User: How can a nanobody grip a site where greasy side chains on strands and loops lie among polar and charged groups? The target is the cyanophage baseplate Pam3 plug gp18 domain-containing protein from Thorsellia anophelis DSM 18579.

Target sequence: MLKIPLDRDAYFQQSFELSPDYRIQITFRFNSIATDWMIDVFDYHLQRYVAQGVALVVGVPLLWRHPIDYFFLLNDLSGLDIDPFSVNDLANRFEFYVLMKNELKA

Starting nanobody: EVQLQESGGGLVQAGGSLRLSCAASGSIFRILMMGWYRQAPGKQREVVAVIFSGGAPLYVDSVKGRFTISRDNAKNTVYLQMNSLKPEDTAVYYCNVWYRGGGVGSEWGKGTLVTVSS

This is the structural model for those sequences.
């Protein structure tokens, strides 16, 4: 389980390696019309977006049904389990993780 | 520090039911996910079911429709309702938790034996 840094901006990117030679980039963007946060995920190993415009939702395995080896969890540190709805709350209230699906197989 | 207490294992005839419980206690701010794993004699430990903090469950294909994972957040407890049990379900069942305390942690239970006779 890797913790993904969250920025205070309404739009930012995080790039990192899941494992040696396996890099991904996540774009985080605030949708002011829907008042929610979205992610786009580019996989450098697959050389494509594996997801675009996925809403950040608390407590569910994001991208679990996508044909990739990883998924994401958003954790609300307040414990209220309310999805992020403002520019200021993502970095201030949440932690975001990536897990390999095989971490759940033990 | 987190401790897990499993219960509900035992001997049951094929077609029967059992309900496993696993209570987590200690320095837990939040449970991120909980799950049940099993290990049959001579086999590797395998995932049975996982439940995430939002209540979404995942199941291994061999138990879909027969087993139900659930949680009680107030008690930090996960349950596994096992229906239509088969001899192939015979194993030691382990609880696992991923939790947020001072940081992220994970803990395993000691296991509870389930034996399904034909």
């Amino acid at each position: 389980m890797l913790k993904i840094p969250l920025d205070r901006d309404a739009y930012f990117q995080q790039s990192f390696e899941l494992s040696p030679d396996y890099r991904i980039q996540i774009t985080f963007r605030f949708n002011s019309i829907a008042t929610d946060w979205m992610i786009d995920v580019f996989d450098y190993h697959l050389q494509r977006y594996v997801a675009q415009g996925v809403a950040l939702v608390v407590g569910v395995p994001l991208l679990w049904r996508h044909p990739i080896d990883y998924f994401f969890l958003l954790n609300d540190l307040s414990g209220l389990d309310i999805d992020p709805f403002s520019v200021n709350d993502l970095a201030n209230r949440f932690e975001f993780y990536v897990l390999m699906k095989n971490e759940l197989k033990a | 520090e987190v401790q897990l207490q499993e219960s509900g294992g035992g001997l049951v005839q094929a077609g029967g039911s059992l309900r496993l419980s696993c209570a987590a206690s200690g320095s837990i701010f939040r449970i991120l996910m909980m799950g049940w794993y099993r290990q049959a004699p001579g086999k590797q430990r395998e995932v049975v079911a996982v439940i995430f903090s939002g209540g979404a469950p995942l199941y291994v294909d061999s138990v879909k429709g027969r087993f139900t994972i659930s949680r009680d957040n107030a008690k930090n407890t996960v349950y596994l309702q096992m229906n239509s049990l088969k001899p192939e379900d015979t194993a030691v069942y382990y609880c696992n938790v991923w939790y947020r305390g001072g940081g992220v942690g994970s803990e395993w239970g000691k296991g509870t034996l389930v034996t399904v006779s034909s």

Advisor: It has to shield the nonpolar surface from water while leaving polar groups a partner or access to solvent. Every binding verdict here is a prediction from a modelled interface, with structures and outcomes alike computed rather than measured. Numbering runs sequentially along each chain, without an antibody scheme.

User: Does the p.Phe52Val candidate bind more tightly or more loosely than the starting nanobody?

Advisor: Far more loosely, by prediction. Binder Phe52, in CDR2, nestles among target Pro61, Phe71, Leu73 and Leu104. With valine, no reliable bound arrangement emerges. Valine is hydrophobic too, but probably too short to span this patch. The starting design stays.

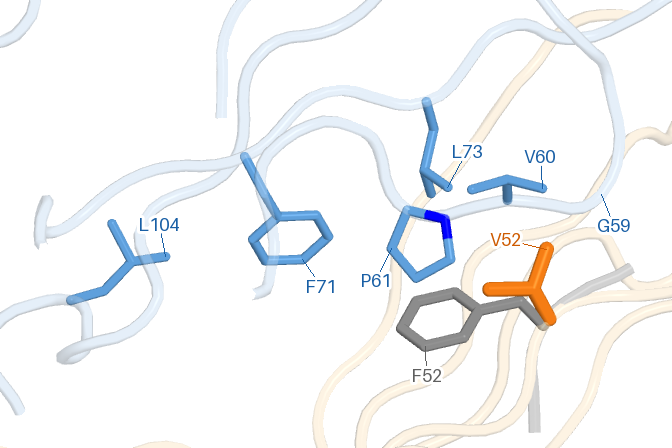
The p.Phe52Val change, old side chain gray and new orange, with target Pro61, Phe71, Leu73 and Leu104 in blue. These views use one predicted model apiece and draw its polar contacts as dashes; the discussion ignores those that don't recur across predictions.

User: Would p.Met33Trp compromise the binder's hold?

Advisor: Unlikely; the predicted hold tightens, making this the best design so far. In CDR1, binder Met33 touches target Leu73 and Leu104. Tryptophan keeps those and reaches target Met1 and Leu99. Its broad ring plausibly buries more nonpolar surface, outweighing binder Val47's lost contact with target Leu104.

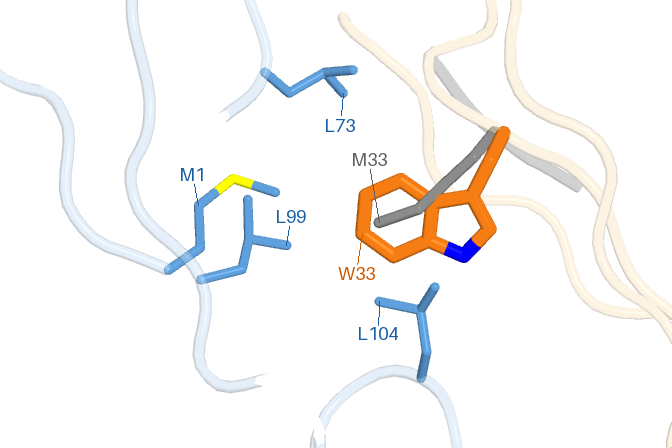
The p.Met33Trp change beside target Met1, Leu73, Leu99 and Leu104.

User: Should I expect p.Phe52Thr/p.Val104Met to boost binding?

Advisor: No, expect a steep decline, so neither is kept. Binder Phe52 gives up its ring, while binder Val104, which rests against target Met1 and Tyr97 from CDR3, becomes longer. The resulting complex is too uncertain to read. Small, polar threonine is the likelier culprit, though methionine's effect is not isolated.

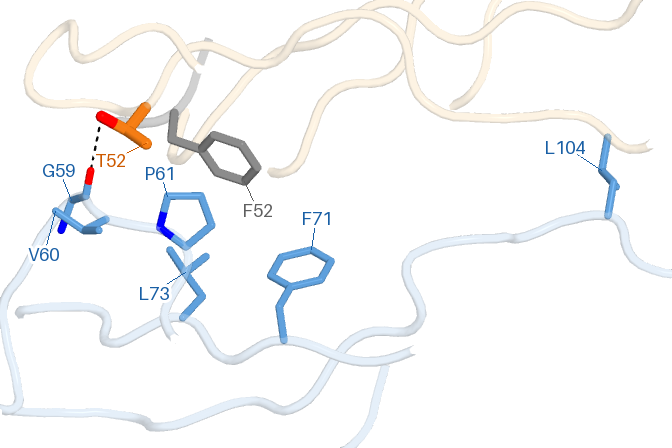
The p.Phe52Thr change beside target Pro61, Phe71, Leu73 and Leu104.

User: Is p.Phe29Tyr/p.Leu32Lys tighter or looser than the best design so far?

Advisor: Much looser in the prediction, and it is dropped. In CDR1, binder Phe29 lies on target Leu77, and binder Leu32 on target Asn75 and Tyr97. The candidate has no dependable placement. Partly burying lysine's charge could be costly, but tyrosine's added hydroxyl may also matter.

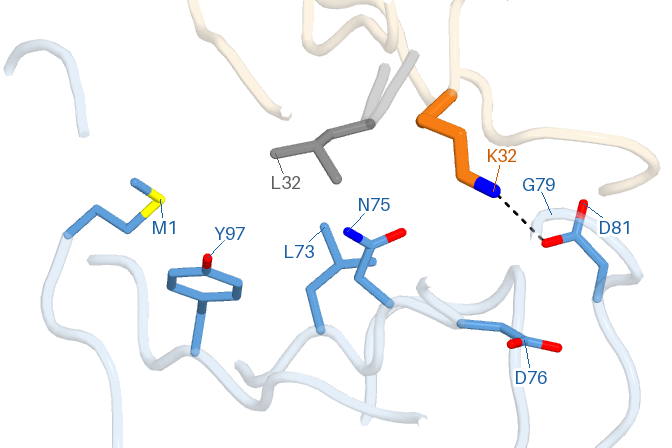
The p.Leu32Lys change near target Leu73, Asn75 and Tyr97.

User: Would p.Phe29Glu/p.Gly55Lys/p.Arg100Val/p.Val104Glu weaken the hold?

Advisor: Yes, a severe loss is predicted, so none carries forward. Charges replace the binder's nonpolar Phe29 and Val104, and also its Gly55, which grazes target Gly59. Valine cannot reproduce binder Arg100's salt bridge to target Glu95. Any of these could hurt, and there is no trustworthy structure to suggest which.

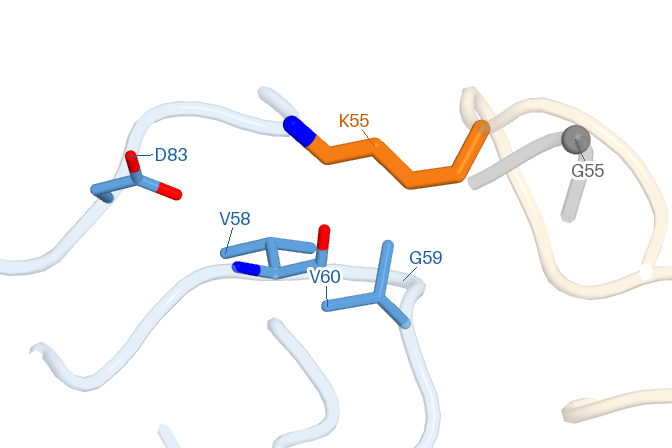
The p.Gly55Lys change near target Val58, Gly59, Val60 and Asp83.

User: Should p.Gly102Asp strengthen binding?

Advisor: No, expect about the same binding, and glycine stays. Neither residue at this CDR3 position keeps a lasting contact with the target, so the added charge probably remains in water.

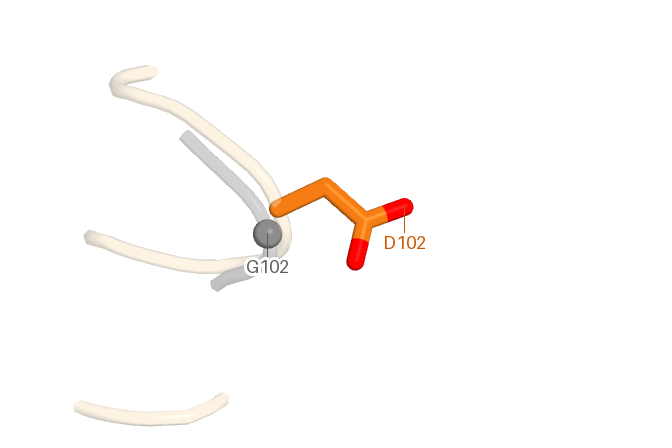
The p.Gly102Asp change, with no target residue close enough to draw.

User: Does p.Leu32Ile/p.Trp33Met bind more tightly or more loosely?

Advisor: More loosely, as modelled, so binder Leu32 and Trp33 remain. Isoleucine keeps target Tyr97 but trades Asn75 for Met1. Methionine retains target Leu104 while losing Met1, Leu73 and Leu99. Binder Arg30 also loses a hydrogen bond to target Asp76's backbone. This fits tryptophan's earlier benefit, although isoleucine may contribute to the decline.

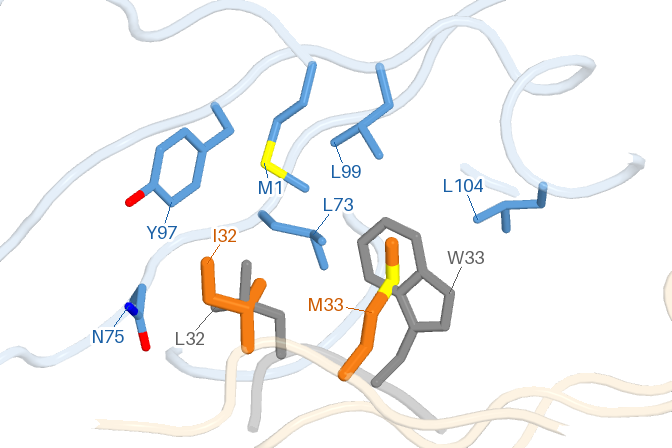
The p.Leu32Ile/p.Trp33Met changes among target Met1, Leu73, Tyr97, Leu99 and Leu104.

User: Would p.Arg30Ser/p.Ala56Pro compromise the grip?

Advisor: Unlikely; the computed grip improves, and this becomes the best design so far. Binder Arg30 hydrogen-bonds to target Asn75 and Asp76's backbone, touches Leu77 and Gly79, and forms a salt bridge with Asp81. Serine keeps only the Asn75 bond. In CDR2, alanine brushes target Pro61, whereas proline brushes target Arg65. These contacts don't explain the gain. Proline might stiffen its loop, or serine might cost less to immobilize, but neither is tried alone.

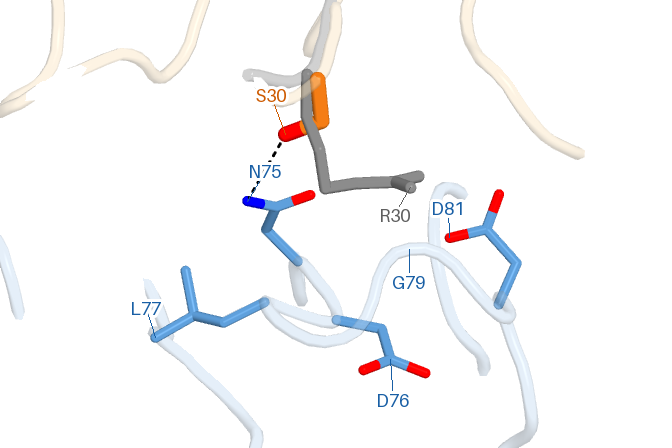
The p.Arg30Ser change beside target Asn75, Asp76, Leu77 and Asp81.

User: Should I expect a boost from p.Phe29Thr/p.Trp33Tyr/p.Leu58Asp/p.Trp98Leu?

Advisor: No, expect a decline; the candidate is set aside. Binder Thr29 loses phenylalanine's contact with target Leu77, and binder Tyr33 reaches only target Leu104. In CDR2, Asp58 hydrogen-bonds to target Trp64 where leucine lay against it. In CDR3, Trp98's packing on target Met1 gives way to leucine's glancing contact with Met1 and Leu99. Reduced nonpolar coverage overall is a plausible cause.

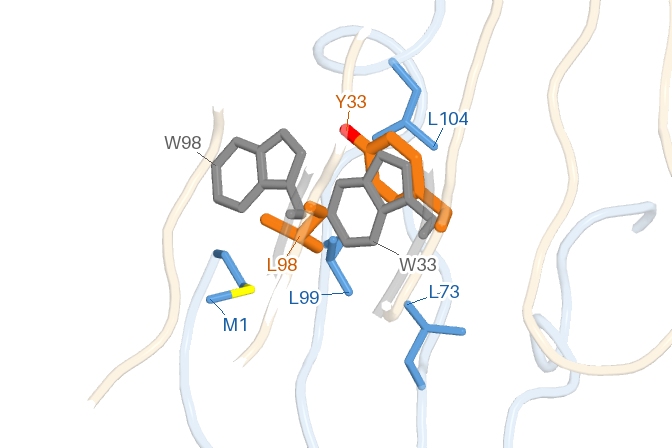
The p.Trp33Tyr/p.Trp98Leu changes near target Met1, Leu73, Leu99 and Leu104.

User: Is binding tighter or looser with p.Phe29Leu/p.Phe52Ala/p.Ser53Thr/p.Gly54Asn?

Advisor: Far looser, the prediction says, and nothing is retained. Beforehand, binder Phe29 meets target Leu77, binder Ser53 skims target Gly59, and binder Gly54 bonds to that glycine backbone to backbone. Afterwards no convincing complex forms. Losing the binder's Phe52 ring could suffice, though asparagine might also disturb a turn suited to glycine.

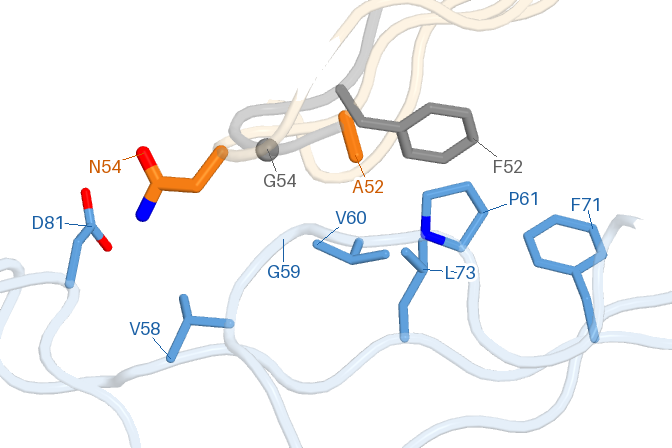
The p.Phe52Ala/p.Gly54Asn changes near target Gly59, Pro61, Phe71 and Leu73.

User: Would p.Phe29Asn/p.Ser30Lys/p.Leu58Tyr/p.Trp98Leu undermine the hold?

Advisor: Yes, the modelled hold weakens greatly, so the set is discarded. Binder Asn29 and Lys30 lose their predecessors' contacts with target Leu77 and Asn75. Binder Tyr58 still meets target Trp64, and binder Leu98 still meets target Met1. Despite gains elsewhere, the unchanged binder Trp33 loses target Met1, Leu73 and Leu99, suggesting that CDR1 sits differently.

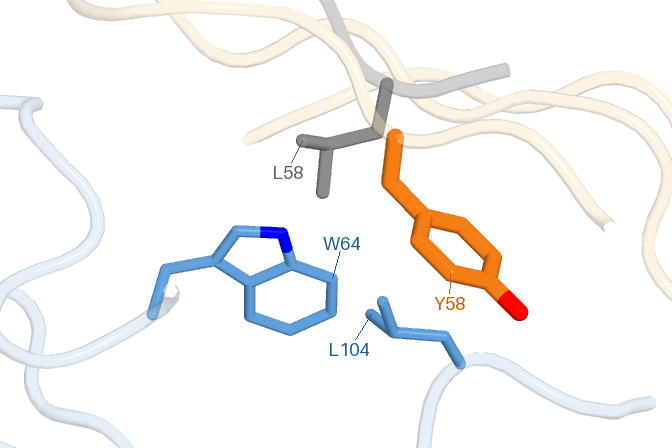
The p.Leu58Tyr change beside target Trp64 and Leu104.

User: Should p.Phe52Asn improve binding?

Advisor: No, expect a large drop, and phenylalanine stays. The nanobody can no longer be placed with confidence. An amide needs hydrogen-bond partners, which the target's Pro61, Phe71, Leu73 and Leu104 side chains cannot supply. Since valine also fares badly, lost size and shape probably matter too.

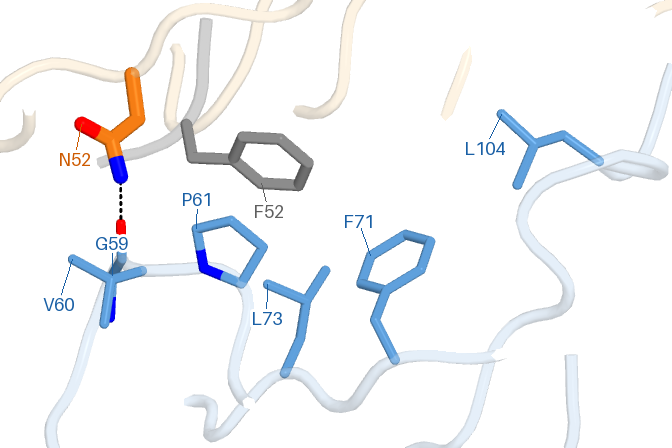
The p.Phe52Asn change beside target Pro61, Phe71, Leu73 and Leu104.

User: Does p.Phe29Val tighten or loosen binding?

Advisor: Neither; it is predicted to bind about as well, and is not adopted. Binder Phe29 rests on target Leu77, which valine scarcely reaches. That contact apparently contributes little, so an aromatic ring at an interface is not necessarily an anchor.

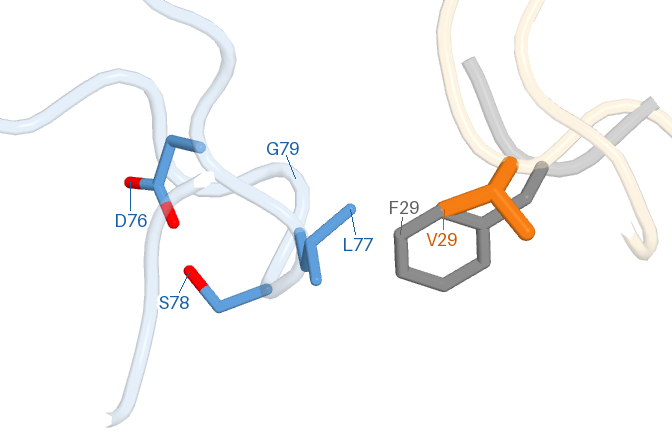
The p.Phe29Val change near target Asp76, Leu77, Ser78 and Gly79.

User: Would p.Phe52Ser/p.Arg100Lys compromise the hold?

Advisor: Yes, severely by prediction, and both are dropped. Binder Arg100, in CDR3, lies against target Leu77 and pairs with target Glu95. Lysine preserves the charge, whereas serine preserves little of phenylalanine's nonpolar bulk. Serine is therefore the stronger suspect, but no reliable structure shows either new contact.

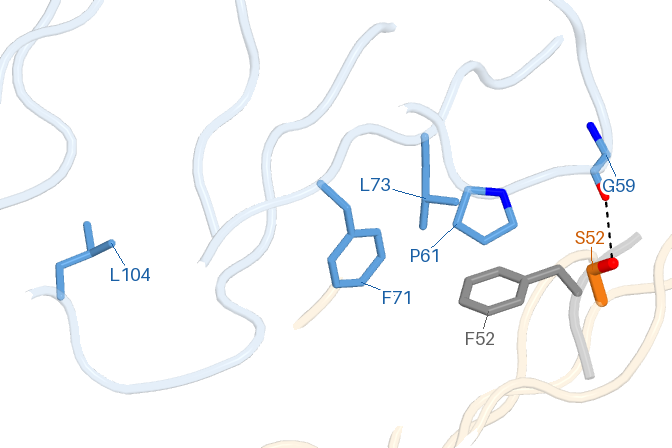
The p.Phe52Ser change beside target Pro61, Phe71, Leu73 and Leu104.

User: Should I expect p.Pro57Thr/p.Leu58Tyr/p.Trp98Leu/p.Gly102Asp to boost binding?

Advisor: Yes, a boost is predicted, giving a new best design so far. Where binder Leu58 touches target Trp64, tyrosine also reaches target Leu104 and Lys105. Binder Pro56 now settles against target Val60 and Pro61. Binder positions 57 and 102 have no steady contact before or after. Binder positions 33 and 98 lose target Met1, and binder Phe29 loses target Leu77.

Broader CDR2 packing may outweigh those losses, but no single change can take the credit. Binder Tyr58 and Leu98 also appear in a much poorer candidate, so context matters.

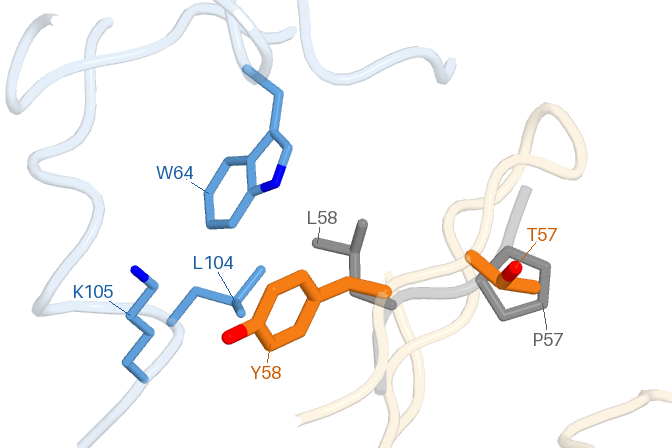
The p.Pro57Thr/p.Leu58Tyr changes near target Trp64, Leu104 and Lys105.

User: Does p.Ser30Lys/p.Phe52Ile bind more tightly or more loosely?

Advisor: Much more loosely, as computed, so neither is kept. The changes remove the binder serine bonded to target Asn75 and the ring over the hydrophobic patch, leaving no credible docking. Branched isoleucine probably cannot mimic a flat ring, though lysine may share the blame.

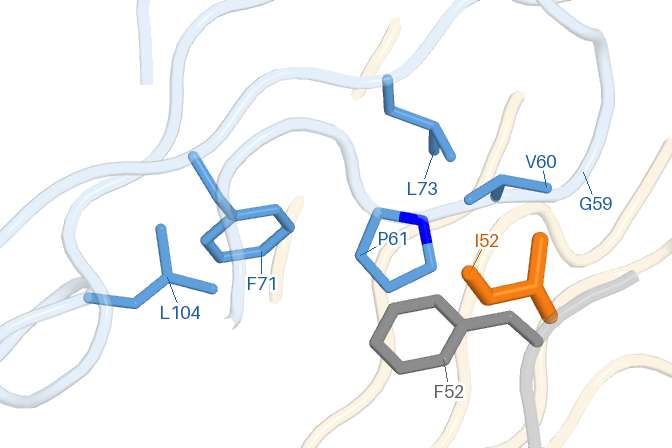
The p.Phe52Ile change beside target Pro61, Phe71, Leu73 and Leu104.

User: Would p.Tyr58Asp/p.Arg100His weaken the grip?

Advisor: Yes, a large loss is predicted, and the best design so far stands. Binder Asp58 gains a hydrogen bond to target Trp64 and a salt bridge to target Arg65, but surrenders tyrosine's packing. Binder His100 still touches target Leu77, with a hydrogen bond to target Glu95 replacing the salt bridge. The new polar links may not repay the lost packing and the cost of shedding water.

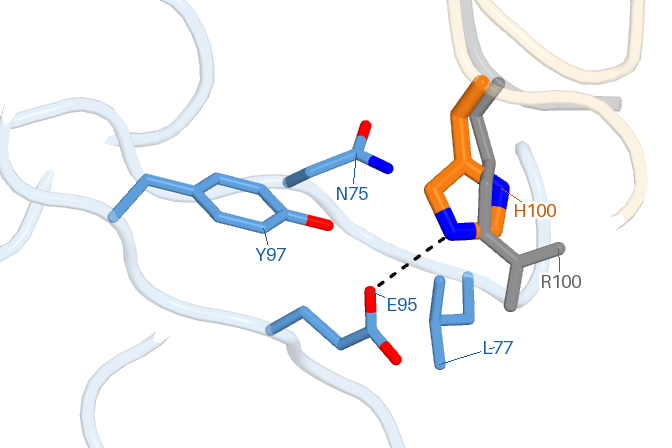
The p.Arg100His change near target Asn75, Leu77, Glu95 and Tyr97.

User: Which design is best overall?

Advisor: The one carrying p.Arg30Ser/p.Met33Trp/p.Ala56Pro/p.Pro57Thr/p.Leu58Tyr/p.Trp98Leu/p.Gly102Asp. Its interface is confidently modelled, and its predicted binding is far better than the starting nanobody's.

Final sequence: EVQLQESGGGLVQAGGSLRLSCAASGSIFSILWMGWYRQAPGKQREVVAVIFSGGPTYYVDSVKGRFTISRDNAKNTVYLQMNSLKPEDTAVYYCNVLYRGDGVGSEWGKGTLVTVSS

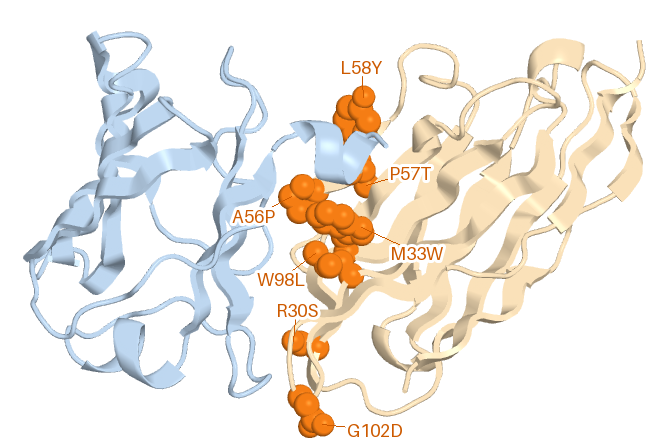
The whole final complex, target pale blue and binder pale orange, with side chains that differ from the start as orange spheres.

User: What does this target want from a binder?

Advisor: The predictions favor aromatic coverage around target Leu104. The clearest evidence is for binder Phe52, which also covers target Pro61, Phe71 and Leu73, and binder Trp33, which reaches target Leu73 and Leu99. Binder Tyr58 against target Trp64, and binder Pro56 against target Val60 and Pro61, are favored only as parts of combined changes. Nonpolar binder Leu32 and Val104 meet target Tyr97.

The favored design also has polar links whose separate worth is untested: binder Ser30 to target Asn75, binder Arg100 to target Glu95, and binder Tyr37, Val47 and Gly54 to the backbones of target Leu104, Lys105 and Gly59, respectively. Binder position 29 tolerates valine, and 102 tolerates aspartate.

Above all, the predictions argue against a smaller, nonaromatic residue at binder position 52. Less certainly, because the changes come in groups, they disfavor lysine at binder position 30 or 32 and aspartate at 58, even when that aspartate gains a salt bridge.